# Mutating a nanobody against a Listeria DUF2577 protein

The target is a DUF2577 domain-containing protein from Listeria, and the sequence used may represent a single domain of it.

Target sequence: MRYDDINPAFDALQENITTASPYIVGVFAPESTVYISLNGEHRHAVNTDIGGLFEYDLVHLDVGDVVLFYVKNGTEYAVFFEERIRE

Starting nanobody (VHH): EVQLVESGGGLVQPGGSLRLSCAASGFTFSYNYMAWFRQAPGKEREGVSGIKTGSGAAYYADSVKGRFTISSDNAKNTVYLQMNSLRPEDTAVYYCARYDLRLRREYRGGDTDYWGKGTLVTVSS

This is the structural model for those sequences.
């Protein structure tokens, strides 16, 4: 179940991230690396498994936080998805 | 009971094409992540491709990107892997897998994955 204004083509997530549910399960390319930041700070590297799944515990979130998801292209990081915490 | 049955494997020459199918039953197909894995003799399993059956969003390993296309037909509860420009290094048993990402999130990484028995693809001149 996802918010209805999310473009499904770019959506890395299966469920909304909320302050009550700050644990991420998402998908990306197999055996790759996704980078995750909270509000653009402290990008954390998270590896995908052989199926492309990644998991990361944000631990604590406030409404208004923005979770950003990046890929690394050479030395550059590009956001491919973001989710604003709404509840 | 979850069941996944792969088919469509065979012998093909380099540069050829094959289409694999994975028929699924025992779960609600439209809200799952389905993936293809492969394992060559004497090698570790490696990821090939995956698809969110609800949205159609697809993901590929670098080694197959541009050559393989994953798709789903939700009416038939089936995932396909179209393999073009096949190379000898694509020779492997190809397995279909299903992930219940909602349960994985709920149990924080609990094992909810299911695998089929595989279908053999041989690329040889």
């Amino acid at each position: 179940m996802r918010y209805d204004d999310i473009n499904p083509a770019f959506d890395a997530l299966q469920e909304n991230i909320t302050t009550a549910s700050p644990y991420i399960v998402g998908v990306f390319a197999p055996e790759s690396t996704v980078y995750i930041s909270l509000n653009g700070e402290h990008r954390h590297a998270v590896n995908t498994d052989i199926g492309g799944l990644f998991e990361y515990d944000l631990v604590h979130l406030d409404v208004g936080d923005v979770v950003l998801f990046y890929v690394k292209n050479g030395t550059e990081y590009a956001v491919f998805f973001e989710e604003r915490i709404r509840e | 009971e979850v069941q996944l049955v792969e088919s469509g494997g065979g012998l093909v020459q380099p540069g050829g094409s094959l289409r694999l199918s994975c028929a699924a039953s025992g779960f609600t197909f439209s809200y799952n992540y389905m993936a293809w894995f492969r394992q060559a003799p004497g090698k570790e399993r490696e990821g090939v491709s995956g698809i969110k059956t609800g949205s159609g969003a697809a993901y590929y390993a670098d080694s197959v990107k541009g050559r393989f296309t994953i798709s789903s037909d939700n009416a038939k509860n089936t995932v396909y892997l179209q393999m073009n420009s096949l190379r000898p290094e694509d020779t492997a048993v190809y397995y279909c897998a299903r992930y219940d990402l909602r349960l994985r999130r709920e149990y924080r990484g609990g094992d909810t994955d299911y695998w089929g028995k595989g279908t053999l693809v041989t690329v040889s001149s």

The site spans a strand surface, where Tyr23, Val25, Val27 and Leu53 lie alongside acidic Glu55 and Asp57, and loops comprising Pro8 to Glu15, Phe28 to Glu31 and Asp49 to Gly51. Numbering is sequential along each chain and follows no antibody scheme.

All structures and effects here come from computation, not experiment. Each mutant is made from, and compared with, the best design so far, called the parent sequence.

## 1. p.Tyr33Arg + p.Tyr59Pro

This pair is predicted to be severely damaging. In the parent, CDR1 Tyr33 rests on target Val27 and Gly51 and hydrogen-bonds to the Gly51 backbone, while CDR2 Tyr59 covers target Val27 and Phe28. The mutant cannot be placed reliably. Removing both rings from this hydrophobic patch is a plausible cause.

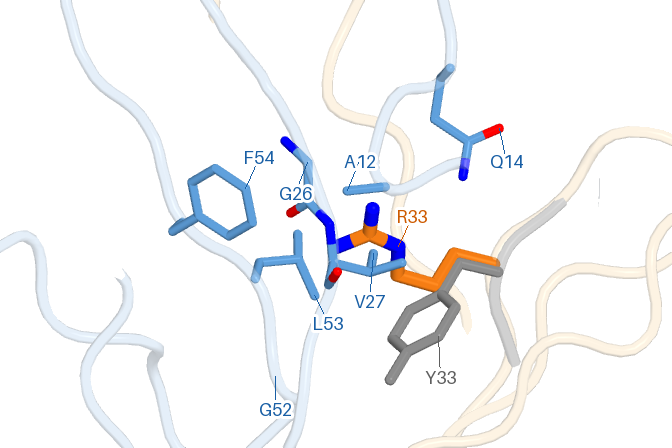
Binder p.Tyr33Arg overlaid on the parent pose, with the old side chain gray, the new one orange and target residues, including Val27 and Leu53, blue. Throughout, dashed lines are the polar contacts of just the one model drawn; only those that persist from model to model count as bonds in the text.

## 2. p.Tyr33Ile + p.Lys52Leu

The mutant scores far below the parent sequence. CDR2 Lys52 normally touches target Val27 and hydrogen-bonds to the backbone of Asp11 and Leu13. A leucine side chain cannot make those bonds, and isoleucine lacks the ring of Tyr33. Either loss could matter, and no dependable model of the complex emerges.

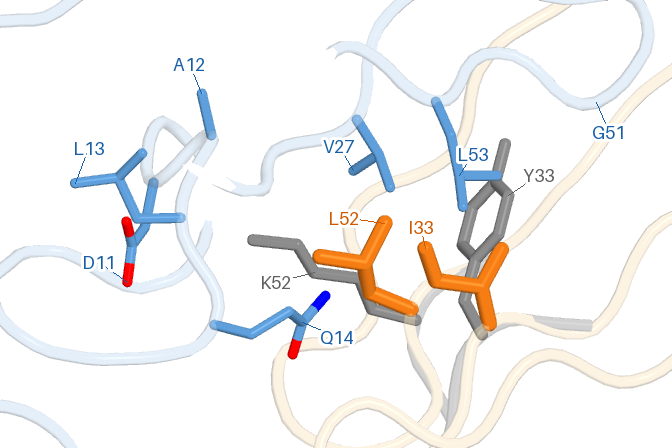
Binder p.Tyr33Ile + p.Lys52Leu overlaid on the parent pose, near target Asp11, Leu13 and Val27.

## 3. p.Arg108Tyr

This mutation is expected to hurt. CDR3 Arg108 lies against target Tyr23 and forms a salt bridge with Asp57. The mutant's placement is uncertain, but a neutral tyrosine cannot replace that charge pair, which probably contributes.

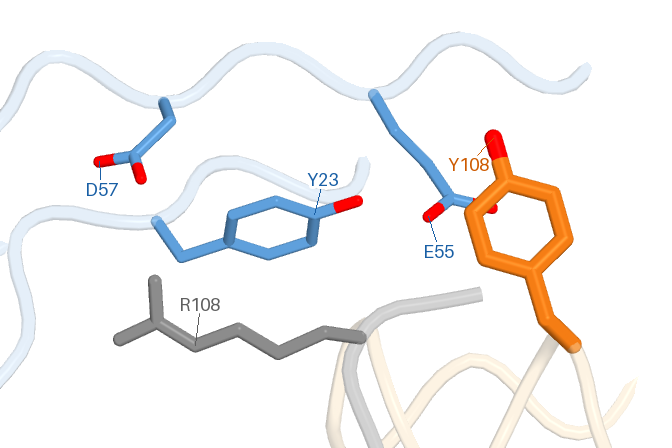
Binder p.Arg108Tyr overlaid on the parent pose, near target Tyr23, Glu55 and Asp57.

## 4. p.Tyr59Phe

The predicted effect is positive, and Phe59 joins the parent sequence. Phenylalanine meets target Val27 and Phe28 just as tyrosine does, so the gain may come from removing a hydroxyl from nonpolar surroundings. The model also adds a salt bridge elsewhere, between CDR3 Arg102 and target Glu15.

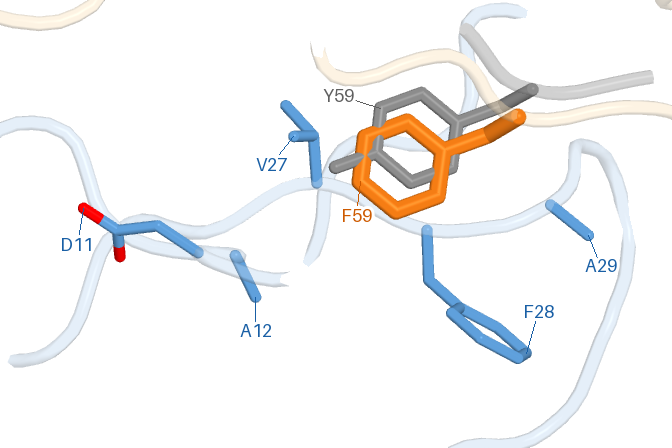
Binder p.Tyr59Phe beside target Val27, Phe28 and Ala29.

## 5. p.Tyr31Lys + p.Tyr33Phe

These CDR1 mutations are predicted to be tolerated, but offer no advance and are not kept. The backbone of Tyr31 hydrogen-bonds to target Gln14, which Lys31 only grazes. Phe33 stays on target Val27 while giving up the parent's Leu53 contact and Gly51 hydrogen bond, suggesting that the ring matters more than its hydroxyl.

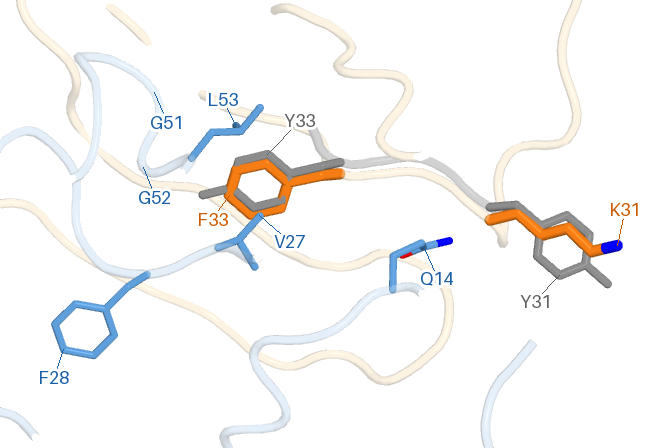
Binder p.Tyr31Lys + p.Tyr33Phe with target Gln14, Val27 and Gly51.

## 6. p.Tyr33Ile + p.Arg108Val

This mutant comes out far behind in the prediction. Ile33 touches target Gln14 and Val27 but leaves Leu53 and Gly51, and the short Val108 retains neither the Tyr23 contact nor the Asp57 salt bridge. Other CDR3 contacts also lapse, although binder Tyr99 gains a hydrogen bond to target Asp49. The lost ring and lost charge may both contribute.

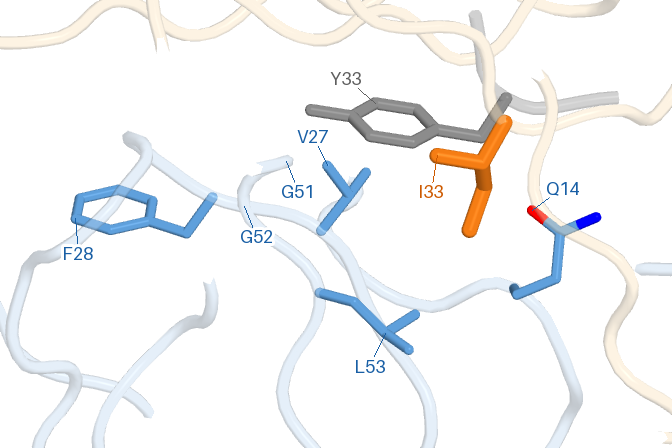
Binder p.Tyr33Ile among target Gln14, Val27 and Leu53.

## 7. p.Ser55Ile + p.Arg105Trp

The predicted effect is negative. In CDR2, Ile55 keeps serine's contact with target Pro8. In CDR3, Arg105 touches target Val25 and hydrogen-bonds to the backbone of Ser21 and Tyr23, whereas Trp105 finds no lasting partner. The contacts change more at position 105, though the two effects cannot be separated.

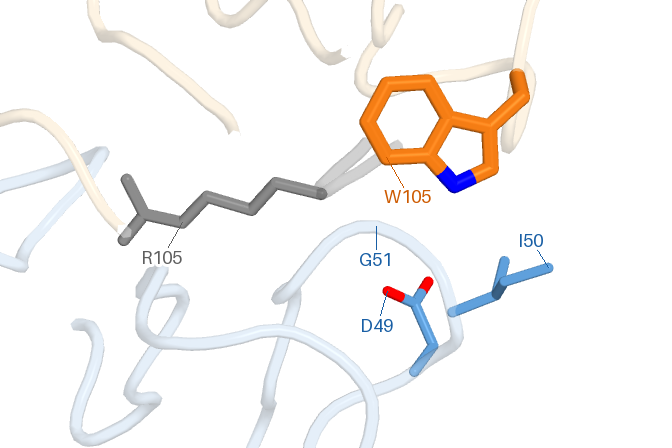
Binder p.Arg105Trp, with the parent overlaid on the mutant pose, near target Asp49, Ile50 and Gly51.

## 8. p.Ala35Phe + p.Tyr99Phe

Together these are expected to hurt badly. CDR1 Ala35 just reaches target Gly51, and CDR3 Tyr99 sits against Gly51 and Leu53. No trustworthy arrangement is found for the mutant. A large ring at position 35 might crowd the target loop, or the hydroxyl of Tyr99 might be needed.

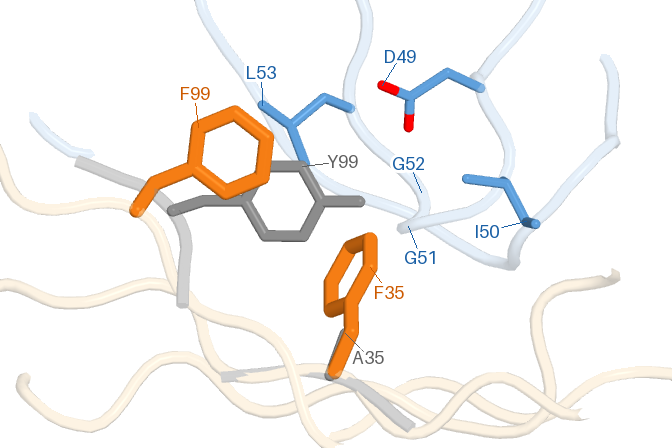
Binder p.Ala35Phe + p.Tyr99Phe overlaid on the parent pose, beside target Asp49 through Leu53.

## 9. p.Arg102Lys

The mutant scores about level with the parent sequence, which is retained. Lys102 still touches target Glu15 but does not reproduce arginine's salt bridge. That bridge therefore seems to contribute little, and is unlikely to explain the gain in mutant 4.

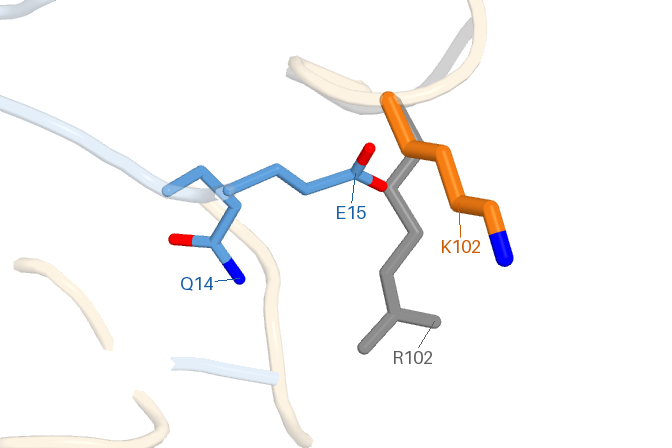
Binder p.Arg102Lys beside target Gln14 and Glu15.

## 10. p.Gly109Pro

This CDR3 mutation is predicted to be damaging. Gly109 only brushes target Glu55, and Pro109 makes no consistent contact. Elsewhere, binder Leu101 leaves target Val27, and binder Arg102 and Arg104 lose their salt bridges to target Glu15 and Glu55. Proline restricts the backbone far more than glycine does, so it may distort the loop.

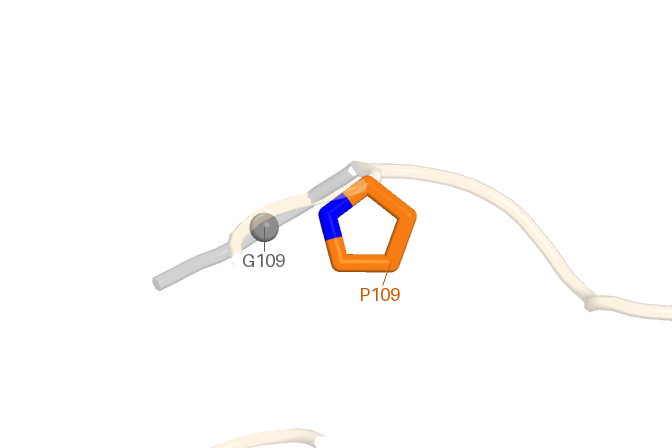
Binder p.Gly109Pro, with the parent overlaid on the mutant pose and no target residue close enough to draw.

## 11. p.Arg102Gln + p.Arg104Lys

The predicted effect is neutral, and neither mutation is carried forward. Gln102 scarcely reaches target Glu15. Lys104 keeps arginine's contact with target Leu53 and lies along Val25 and Glu55. Both salt bridges disappear without evident cost, perhaps because lysine's long chain still covers the strand surface and keeps a positive charge nearby.

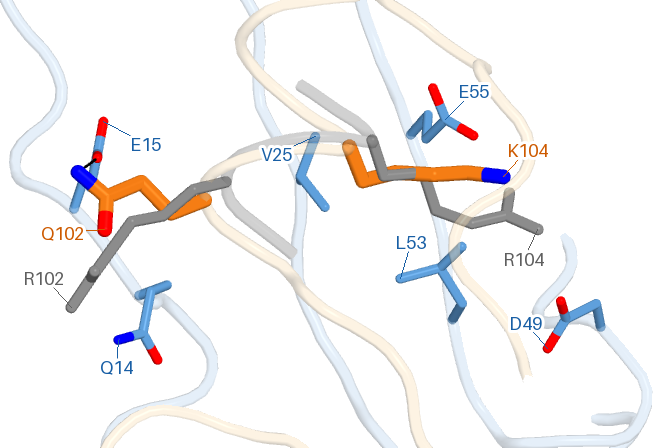
Binder p.Arg102Gln + p.Arg104Lys with target Glu15, Val25, Leu53 and Glu55.

## 12. p.Tyr33Ala + p.Phe59Leu

In the prediction, this pair falls far behind. Both parent rings lean on target Val27, with Tyr33 also reaching Leu53 and Phe59 reaching Phe28. The new contacts cannot be modelled with confidence, but smaller side chains would plausibly leave the patch poorly covered, even though they are hydrophobic.

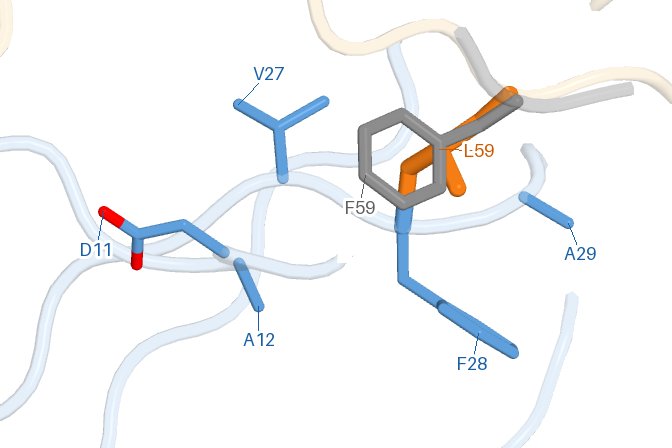
Binder p.Phe59Leu near target Val27, Phe28 and Ala29.

## 13. p.Tyr33Phe + p.Leu101Tyr

The combination is predicted to be tolerated, leaving the parent sequence unchanged. Phe33 again keeps only target Val27. In CDR3, Tyr101 holds target Val25 and Leu53 but loses leucine's contacts with Gln14 and Val27. Binder Arg105 lets go of target Ser21, Tyr23 and Val25, while binder Ala61 and Tyr99 pick up target Pro30 and Asp49, respectively. These gains and losses may cancel.

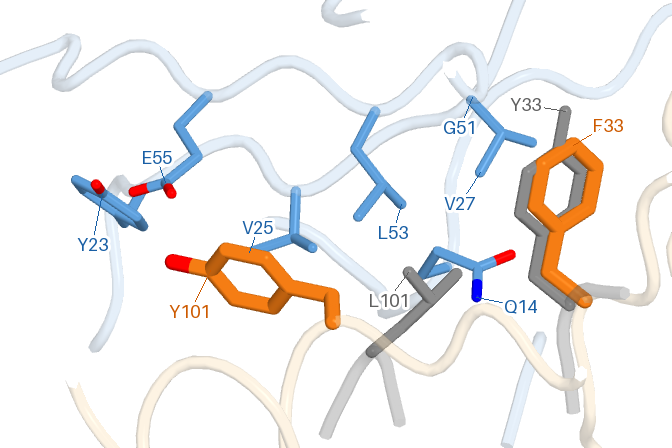
Binder p.Tyr33Phe + p.Leu101Tyr with target Val25, Val27 and Leu53.

## 14. p.Tyr33Trp + p.Arg102Gln

Here the predicted effect is strongly negative. Trp33 touches target Ala12 and Val27 but loses Leu53 and Gly51, while Gln102 gives up the Glu15 salt bridge. Contacts shift elsewhere too, including the loss of binder Arg105's hydrogen bonds. Since Gln102 is tolerated in mutant 11, tryptophan may be too bulky here, although it is not tested alone.

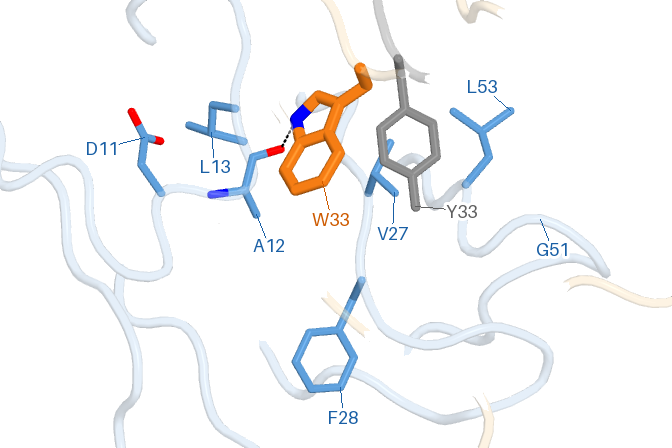
Binder p.Tyr33Trp among target Ala12, Val27 and Gly51.

## 15. p.Arg104Tyr + p.Gly109Lys

This mutant scores below the parent sequence. Tyr104 rests on target Val25 and Leu53 without bridging to Glu55, and Lys109 only skims Asp49. Binder Arg102 and Arg105 also lose their polar contacts. Similar losses are tolerated in mutants 11 and 13, so the contacts alone do not explain the result.

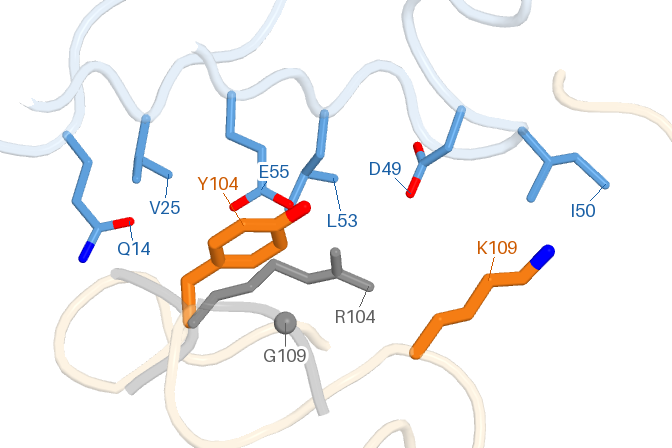
Binder p.Arg104Tyr + p.Gly109Lys with target Val25, Asp49, Leu53 and Glu55.

## 16. p.Tyr33Pro + p.Phe59Met

These mutations are predicted to be highly damaging. They remove both rings from target Val27, and the model cannot settle on a placement. Flexible methionine may be a poor substitute for a flat ring, and proline may also disturb the CDR1 backbone.

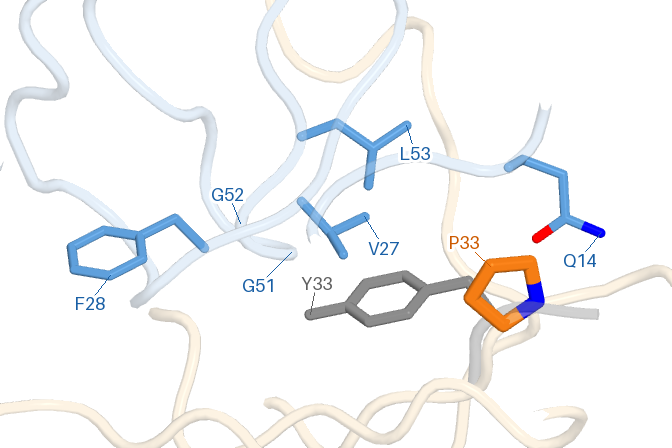
Binder p.Tyr33Pro overlaid on the parent pose, near target Val27, Gly51 and Leu53.

## 17. p.Ala57Leu + p.Leu103Pro

This pair comes out far ahead in the prediction, and both mutations are kept. CDR2 Ala57 hardly reaches the target's Pro8 to Asp11 stretch, whereas Leu57 nestles against Ala9, Phe10 and Asp11. In CDR3, Leu103 has no stable partner, but Pro103 meets target Val25.

New hydrogen bonds link binder Lys52 to target Gln14, Ser55 to the Pro8 backbone, and Tyr99 to Asp49. Meanwhile, binder Tyr33 loses its Gly51 bond and Leu53 contact, and Lys52 loses a salt bridge to Asp11. Leucine plausibly fills unused space, and proline may steady a suitable loop shape, but neither can be credited alone.

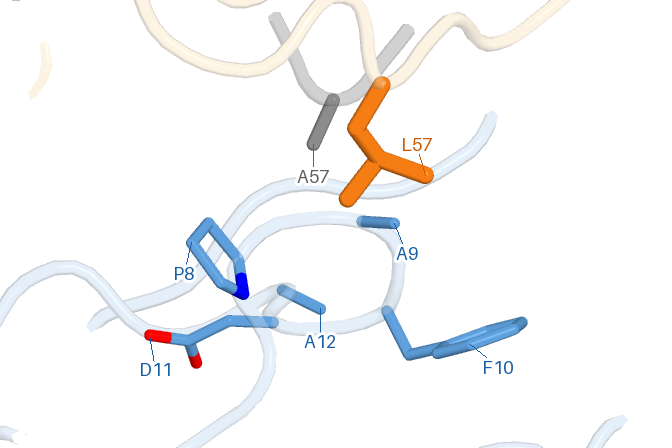
Binder p.Ala57Leu beside target Pro8 through Ala12.

## What the predictions favor

The best design overall carries p.Ala57Leu + p.Tyr59Phe + p.Leu103Pro. It scores far above the starting nanobody, and its interface is predicted with confidence.

Final sequence: EVQLVESGGGLVQPGGSLRLSCAASGFTFSYNYMAWFRQAPGKEREGVSGIKTGSGLAFYADSVKGRFTISSDNAKNTVYLQMNSLRPEDTAVYYCARYDLRPRREYRGGDTDYWGKGTLVTVSS

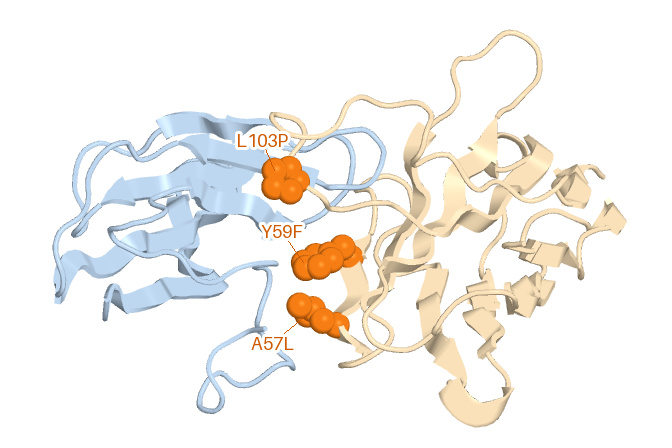
The whole final complex, with the target pale blue, the binder pale orange and the side chains that differ from the start as orange spheres.

The predictions favor aromatic rings around target Val27: phenylalanine at binder position 59, and tyrosine or phenylalanine at 33. Leu57 and Pro103, favored as a pair, extend the nonpolar contact to the target's Ala9 to Asp11 stretch and to Val25. Binder Leu101 covers target Val27 and Leu53, while Tyr99 and framework Phe37 cover Ile50 and Gly51.

Around this center, the model places hydrogen-bonding side chains at binder positions 52, 55 and 99, facing the target's loops. A long, positive side chain suits position 104, where the final arginine lies on target Leu53 and Glu55 and pairs with Asp49. Arginine is also worth retaining at 105 and 108, although the final contacts do not explain why Arg108 should matter. Position 102 is more permissive, accepting lysine or glutamine.

The predictions argue against proline in place of Gly109 and tyrosine in place of Arg108. With less certainty, because the mutations come in pairs, they also disfavor nonaromatic residues at 33 or 59, tryptophan at 33 or 105, leucine at 52, and the combinations p.Ala35Phe + p.Tyr99Phe and p.Arg104Tyr + p.Gly109Lys. Overall, they favor keeping the aromatic center and adding close nonpolar contact at positions that scarcely reach the target.